Q: The binder covers a patch of helices and neighbouring loops on a response regulator transcription factor from an unclassified Roseateles, possibly just one domain of it.
Target sequence: MASVIVIDEDEPVRALLAEWLAAAGHDVVLAQRGASGGGTAVALVVIDLPRPRERGAALLAPLRVAWPGVRIVGLSTQLRASLPPGSPLLRELGLARLLAKPCTRAELLAAVDAALHPR
Starting binder: MKREYRKLKREFRMLVRRYRERYRDIDFGGDSEEDRKEAYKKFEEAMNDIFDYFYEKLEELEEKLA

A model of the two together, with the target as the first chain:
Amino acid sequence: MASVIVIDEDEPVRALLAEWLAAAGHDVVLAQRGASGGGTAVALVVIDLPRPRERGAALLAPLRVAWPGVRIVGLSTQLRASLPPGSPLLRELGLARLLAKPCTRAELLAAVDAALHPR
Amino acid sequence: MKREYRKLKREFRMLVRRYRERYRDIDFGGDSEEDRKEAYKKFEEAMNDIFDYFYEKLEELEEKLA
Repeated sequence: MASVIVIDEDEPVRALLAEWLAAAGHDVVLAQRGASGGGTAVALVVIDLPRPRERGAALLAPLRVAWPGVRIVGLSTQLRASLPPGSPLLRELGLARLLAKPCTRAELLAAVDAALHPR
Repeated sequence: MKREYRKLKREFRMLVRRYRERYRDIDFGGDSEEDRKEAYKKFEEAMNDIFDYFYEKLEELEEKLA
């Protein structure tokens, strides 16, 4: 089973997201600088994107270098509603999903499942 | 023990505040009643999720102290 990495500077939110994913059966790594040193394949990154249109590409570029081809689910407080699948911004940033933050447990798990199992 | 309990309470308050701030502006201008009803339903679901998380963490703390 490949790992899911959670990247969020808000520690209580990061812990909440990790708990939800772990309870659903995902192998979750709480990302700090050493996350790439975990040794297992990374299937998915869940990452906070405070300004996805303005800063998203810059924030995501290191992930693409560290884990080429990894699937990415973004979260942002700047959204009024989660972006529907197929939204142009998702393609532009290379995101599987982009959720309005805060999200419900069901929203997070559905987005992660969709990202891991496209179609 | 008291310190760990206070830390858990503080974490819970912070999460609740994050979620309440998100839904503070639920009364959007021009919104249909259907849109507002959906937003309140989602807020209620989110708060239930936060309470579930808190009680799970509280149970873990009580087990550690047993």
What does that surface offer?

A: The target's Pro12, Val13, Leu16, Trp20 and Pro102 offer nonpolar surface, bordered by charged Asp10, Glu19, Arg80 and Lys101. Two binder helices lie across it. All structures and outcomes here are computational estimates, not measurements. Each mutant is compared with the reference, the best design so far.

Q: What happens with the binder replacements arginine 22 to serine, in helix 1, and tyrosine 53 to isoleucine, in helix 2?

A: The mutant comes out behind in the prediction, with no dependable placement. In the reference, Arg22 hydrogen-bonds to the target backbone at Leu79, Arg80 and Lys101, while Tyr53 rests on the target's Leu16 and Glu19. The shorter side chains may lack the reach.

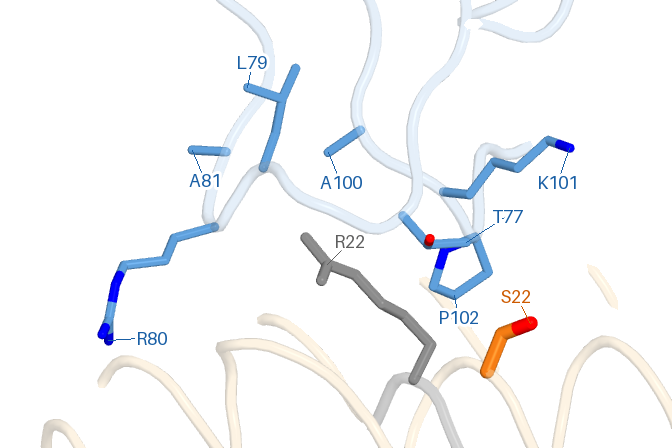
Arginine 22 to serine near Leu79, Arg80 and Lys101, with the old side chain gray, the new orange and target residues blue. Throughout, dashed lines are the polar contacts of just the one model drawn; the text goes by what most predictions agree on, which may be fewer bonds.

Q: And methionine 14 to leucine, leucine 15 to proline and lysine 57 to methionine?

A: This also falls behind, its pose uncertain. Met14 and Leu15 lie against the target's Pro12, and Lys57 forms a salt bridge with its Glu19. Proline probably disrupts helix 1, and methionine cannot supply the charge.

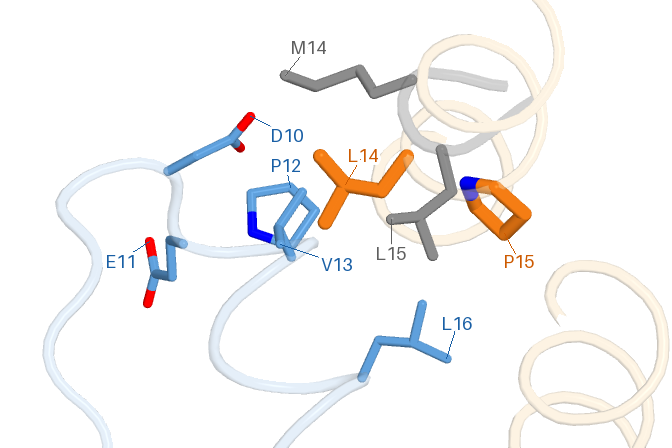
Leucine 15 to proline and methionine 14 to leucine, overlaid on the earlier pose near target Pro12, Val13 and Leu16.

Q: Lysine 41 to arginine and aspartate 49 to glutamate, both in helix 2?

A: The prediction puts this far ahead, making it the reference. Glu49 keeps aspartate's contact with the target's Trp20 and hydrogen bond to the Arg105 backbone, and adds Thr104. Position 41 has no steady contact either way. The binder shifts: Tyr19 gains the target's Thr77 and Lys101, Arg22 gains Thr77, and Leu15 leaves Pro12 and Leu16. Neither replacement can be credited alone.

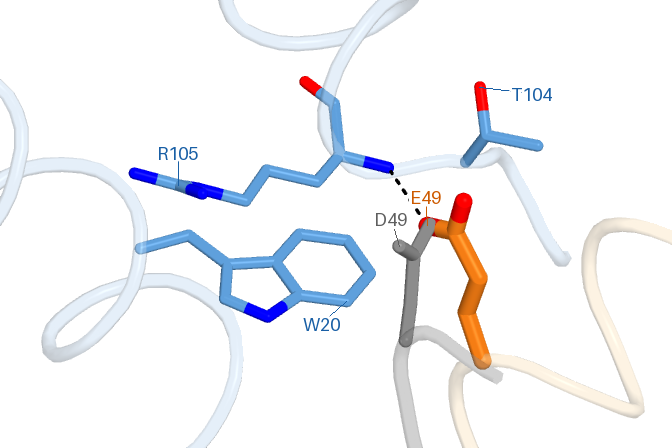
Aspartate 49 to glutamate beside target Trp20, Thr104 and Arg105.

Q: Leucine 15 to phenylalanine with glutamate 45 to aspartate?

A: It lands far behind, and no reliable complex emerges. Leu15 sits against the target's Val13, where a ring may be too bulky. Shortening Glu45 could also cost its contact with the target's Thr104.

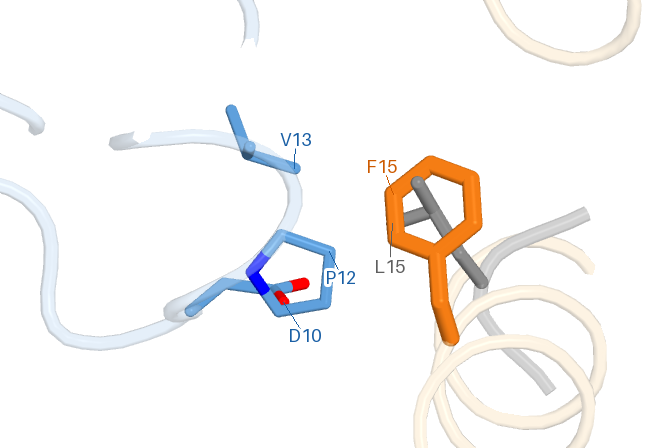
Leucine 15 to phenylalanine near target Asp10, Pro12 and Val13.

Q: Leucine 15 to tyrosine, aspartate 31 to tyrosine in the loop, and alanine 46 to glutamate in helix 2?

A: Far behind in the prediction, with the placement unresolved. Besides putting a ring at 15, this removes Asp31's salt bridge to the target's Arg80. Ala46 nestles against the target's Pro102, Cys103 and Thr104, probably cramped quarters for a charged side chain.

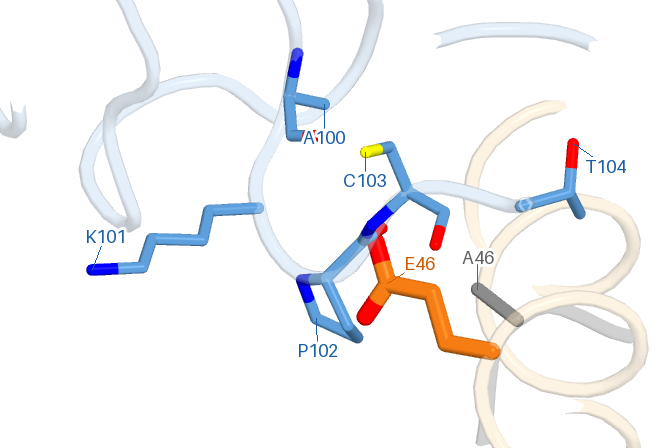
Alanine 46 to glutamate, overlaid on the earlier pose near target Pro102, Cys103 and Thr104.

Q: Phenylalanine 28 to tryptophan with alanine 46 to methionine?

A: The mutant trails by a wide margin and has no trustworthy pose. Phe28, in the binder's loop, leans on the target's Arg80. Both replacements enlarge side chains already touching the target, so crowding is plausible.

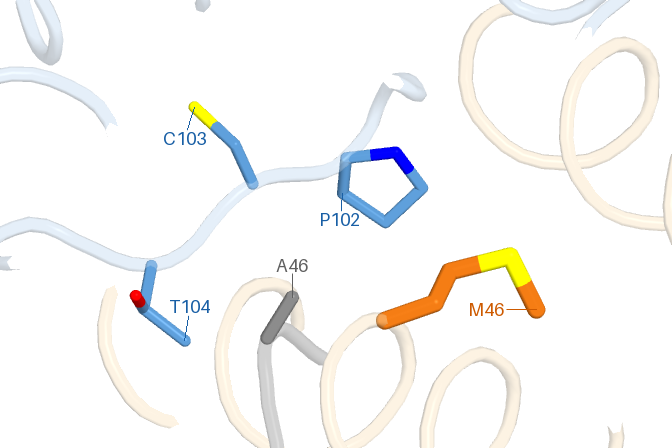
Alanine 46 to methionine, superimposed on the earlier pose beside target Pro102, Cys103 and Thr104.

Q: Glutamate 11 to isoleucine, leucine 15 to tryptophan and lysine 57 to arginine?

A: These come out far behind, without a convincing arrangement. Glu11 touches the target's Pro12, and arginine preserves the charge that pairs with its Glu19. Suspicion falls on position 15, where every aromatic has accompanied a large loss, though never alone.

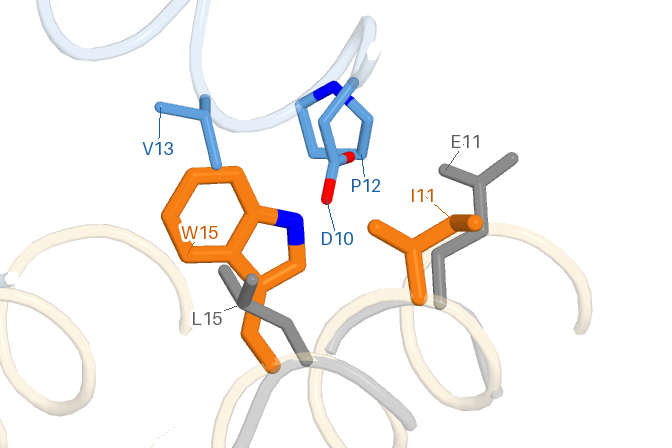
Leucine 15 to tryptophan and glutamate 11 to isoleucine, overlaid on the earlier pose near target Pro12 and Val13.

Q: Arginine 18 to isoleucine and arginine 22 to alanine, in helix 1?

A: The prediction places them far behind. Ile18 still touches the target's Asp10 but cannot form arginine's salt bridge, while Ala22 retains the contact with Thr77. The binder's Ile50 and Phe54 also lose the target's Pro102 and Pro12, respectively. The missing charge pair is a likely contributor.

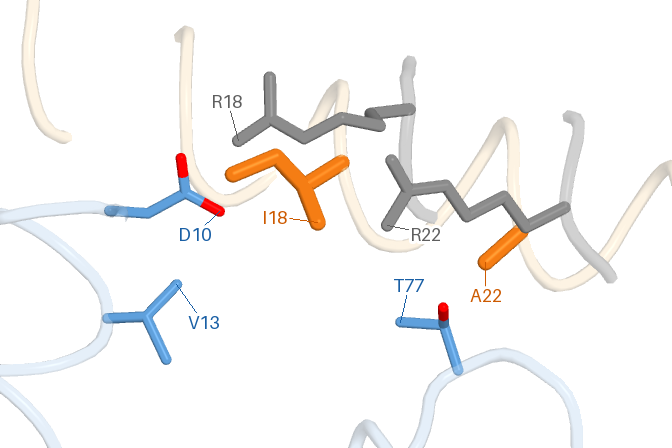
Arginine 18 to isoleucine and arginine 22 to alanine near target Asp10, Val13 and Thr77.

Q: Glutamate 11 to aspartate with alanine 46 to leucine?

A: Far behind, with no clear docking position. Aspartate may fall short of the target's Pro12, and leucine probably overfills alanine's space against Pro102, Cys103 and Thr104.

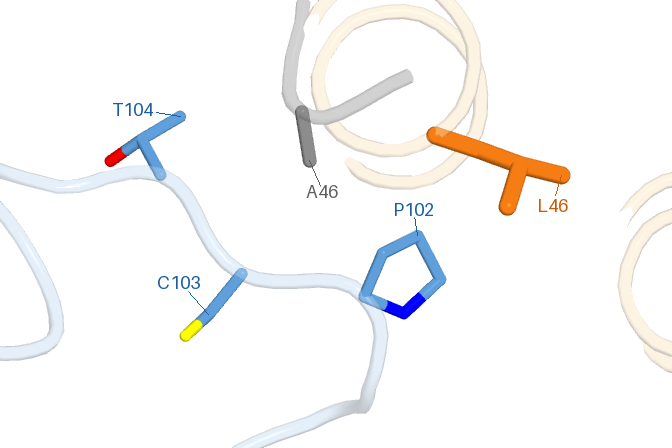
Alanine 46 to leucine, laid onto the earlier pose beside target Pro102, Cys103 and Thr104.

Q: Glutamate 49 back to aspartate, with glutamate 59 to glutamine in helix 2?

A: This comes out ahead and becomes the reference. Asp49 makes the same contacts as glutamate, and position 59 has no steady partner before or after. Some packing on the target's Pro102 and Pro12 is even lost, so the contacts do not explain the gain. The earlier advance evidently survives without Glu49.

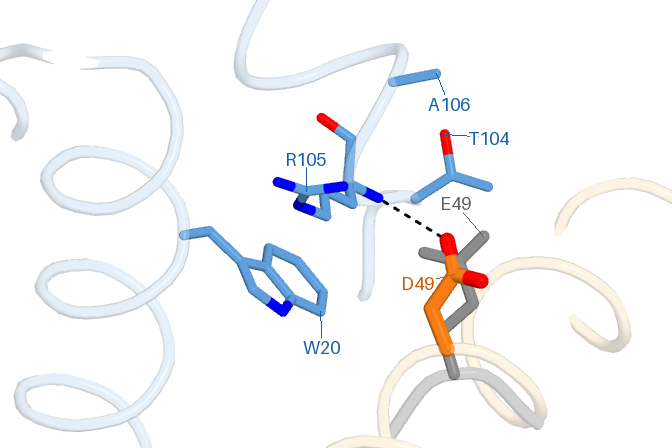
Glutamate 49 to aspartate beside target Trp20, Thr104 and Arg105.

Q: Arginine 18 to lysine, aspartate 31 to tyrosine and lysine 42 to asparagine?

A: The mutant is behind in the prediction. Lys18 keeps the salt bridge to the target's Asp10 but sits near its like-charged Lys101. Tyr31 touches the target's Arg80 without aspartate's salt bridge, and position 42 only grazes Thr104 either way. Poorer charge matching may be responsible.

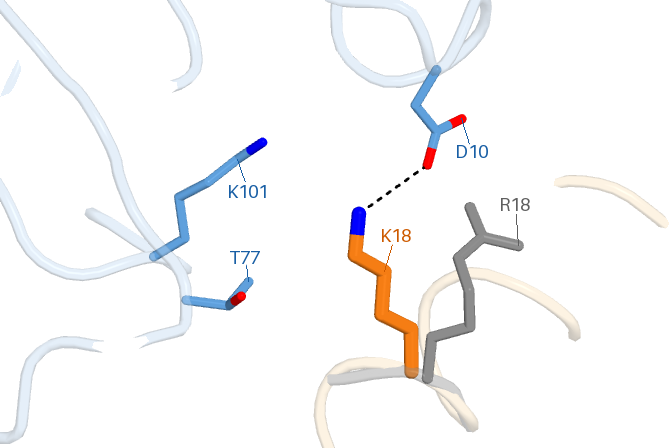
Arginine 18 to lysine near target Asp10, Thr77 and Lys101.

Q: Glutamate 11 to glutamine, with isoleucine 26 to leucine and glycine 29 to serine in the loop?

A: The prediction puts this ahead, so all three carry forward. Ile26 touches only the target's Arg80, whereas Leu26 also reaches Gln78 and Leu79. Gln11 stays on the target's Pro12, which Phe54 regains, and position 29 still has no steady contact. Leucine's different branching may suit the target loop, though its effect is not isolated.

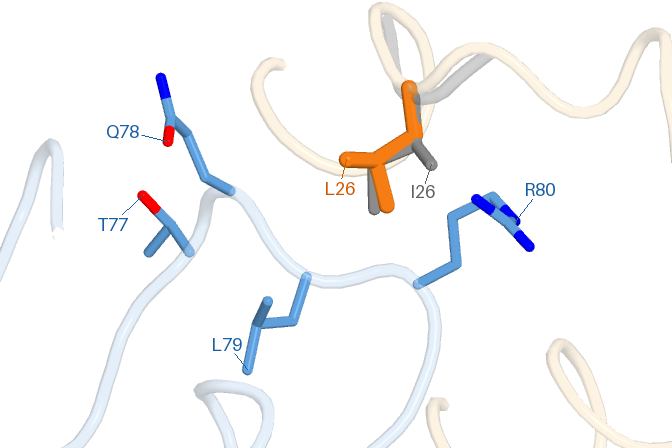
Isoleucine 26 to leucine against target Gln78, Leu79 and Arg80.

Q: Lysine 7 to histidine, aspartate 27 to threonine and glutamate 45 to glutamine?

A: Together they come out far behind. Positions 7 and 27 lose faint contacts with the target's Glu11 and Arg80, while Gln45 settles more firmly on Thr104. The binder shifts toward the target's Pro12 and Leu16, with Tyr19 leaving Thr77 and Lys101. That reverses part of the earlier shift and may explain the drop.

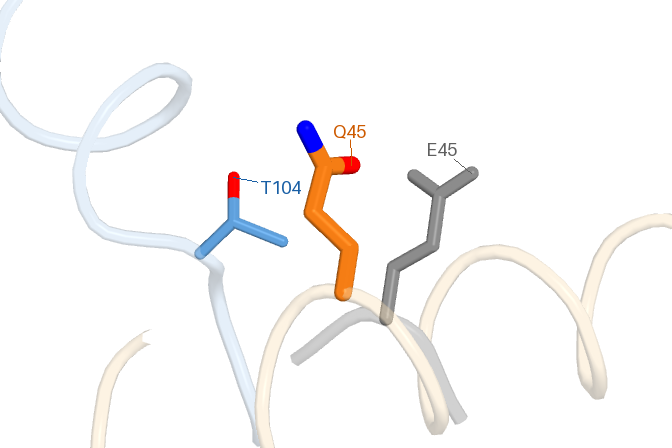
Glutamate 45 to glutamine beside target Thr104.

Q: Tyrosine 19 to isoleucine, phenylalanine 28 to isoleucine and alanine 46 to methionine?

A: This falls far behind in the prediction. Ile19 keeps only Pro102 of tyrosine's three target partners, Ile28 loses Arg80, and Met46 loses Thr104. The pose shifts similarly, taking Leu26 off the target's Gln78 and Leu79. Isoleucine seems too short to stand in for these rings.

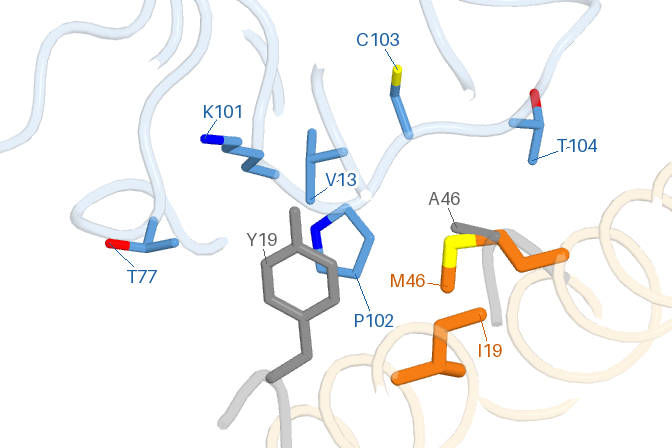
Alanine 46 to methionine and tyrosine 19 to isoleucine near target Thr77, Lys101 and Pro102.

Q: Lysine 7 to arginine, tyrosine 19 to isoleucine and alanine 46 to serine?

A: Again far behind, with a similar shift. Ile19 and Ser46 each retain only the target's Pro102, and Arg7 has no steady partner. Serine is small, so bulk alone is unlikely to explain every loss involving position 46; polarity or the accompanying replacements may matter.

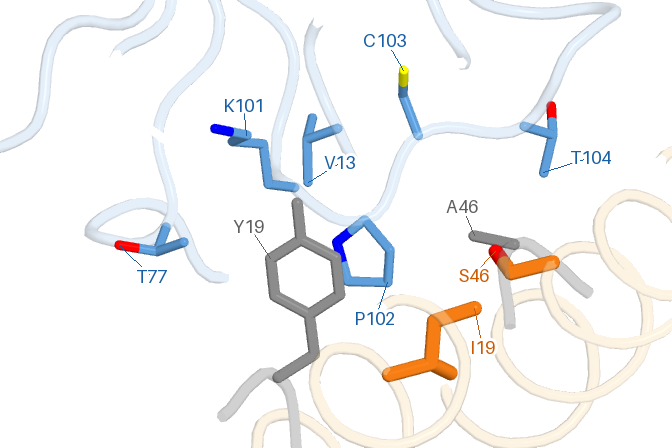
Alanine 46 to serine and tyrosine 19 to isoleucine near target Thr77, Pro102 and Thr104.

Q: Tyrosine 19 to phenylalanine with isoleucine 50 to lysine in helix 2?

A: The mutant comes out far behind, and its placement is doubtful. Ile50 lies on the target's Leu16 and Pro102, nonpolar surroundings that probably disfavor a charge. Phenylalanine keeps the ring at 19, but any cost of losing the hydroxyl cannot be separated.

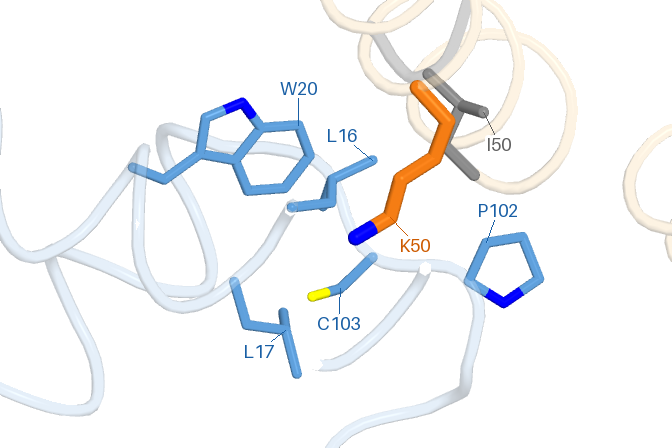
Isoleucine 50 to lysine, overlaid on the earlier pose near target Leu16, Trp20 and Pro102.

Q: Which design is best overall?

A: The one carrying Gln11, Leu26, Ser29, Arg41 and Gln59. It comes out far ahead of the start, with a confidently predicted interface.
Final binder: MKREYRKLKRQFRMLVRRYRERYRDLDFSGDSEEDRKEAYRKFEEAMNDIFDYFYEKLQELEEKLA

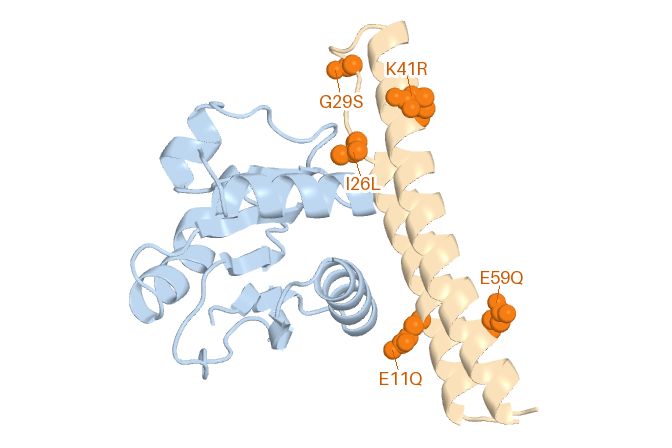
The final complex, target pale blue and binder pale orange, with side chains that differ from the start as orange spheres.

Q: What does this target want from a binder?

A: The predictions favor nonpolar packing around the target's Pro102 from the binder's Tyr19, Phe43, compact Ala46 and Ile50. Leu15, Tyr53 and Phe54 cover the target helix bearing Pro12, Val13 and Leu16, while Leu26 and Phe28 meet the loop around Arg80.

They also favor matched charges, binder first: Arg18 with Asp10, Asp31 with Arg80, and Lys57 with Glu19. An acidic residue at 49 hydrogen-bonds to the target's Arg105 backbone.

They disfavor proline or aromatics at 15, shortening Tyr19 or Arg22, larger or polar residues at 46, a charge at 50, and broken salt bridges. Because the replacements came in groups, each preference remains an inference.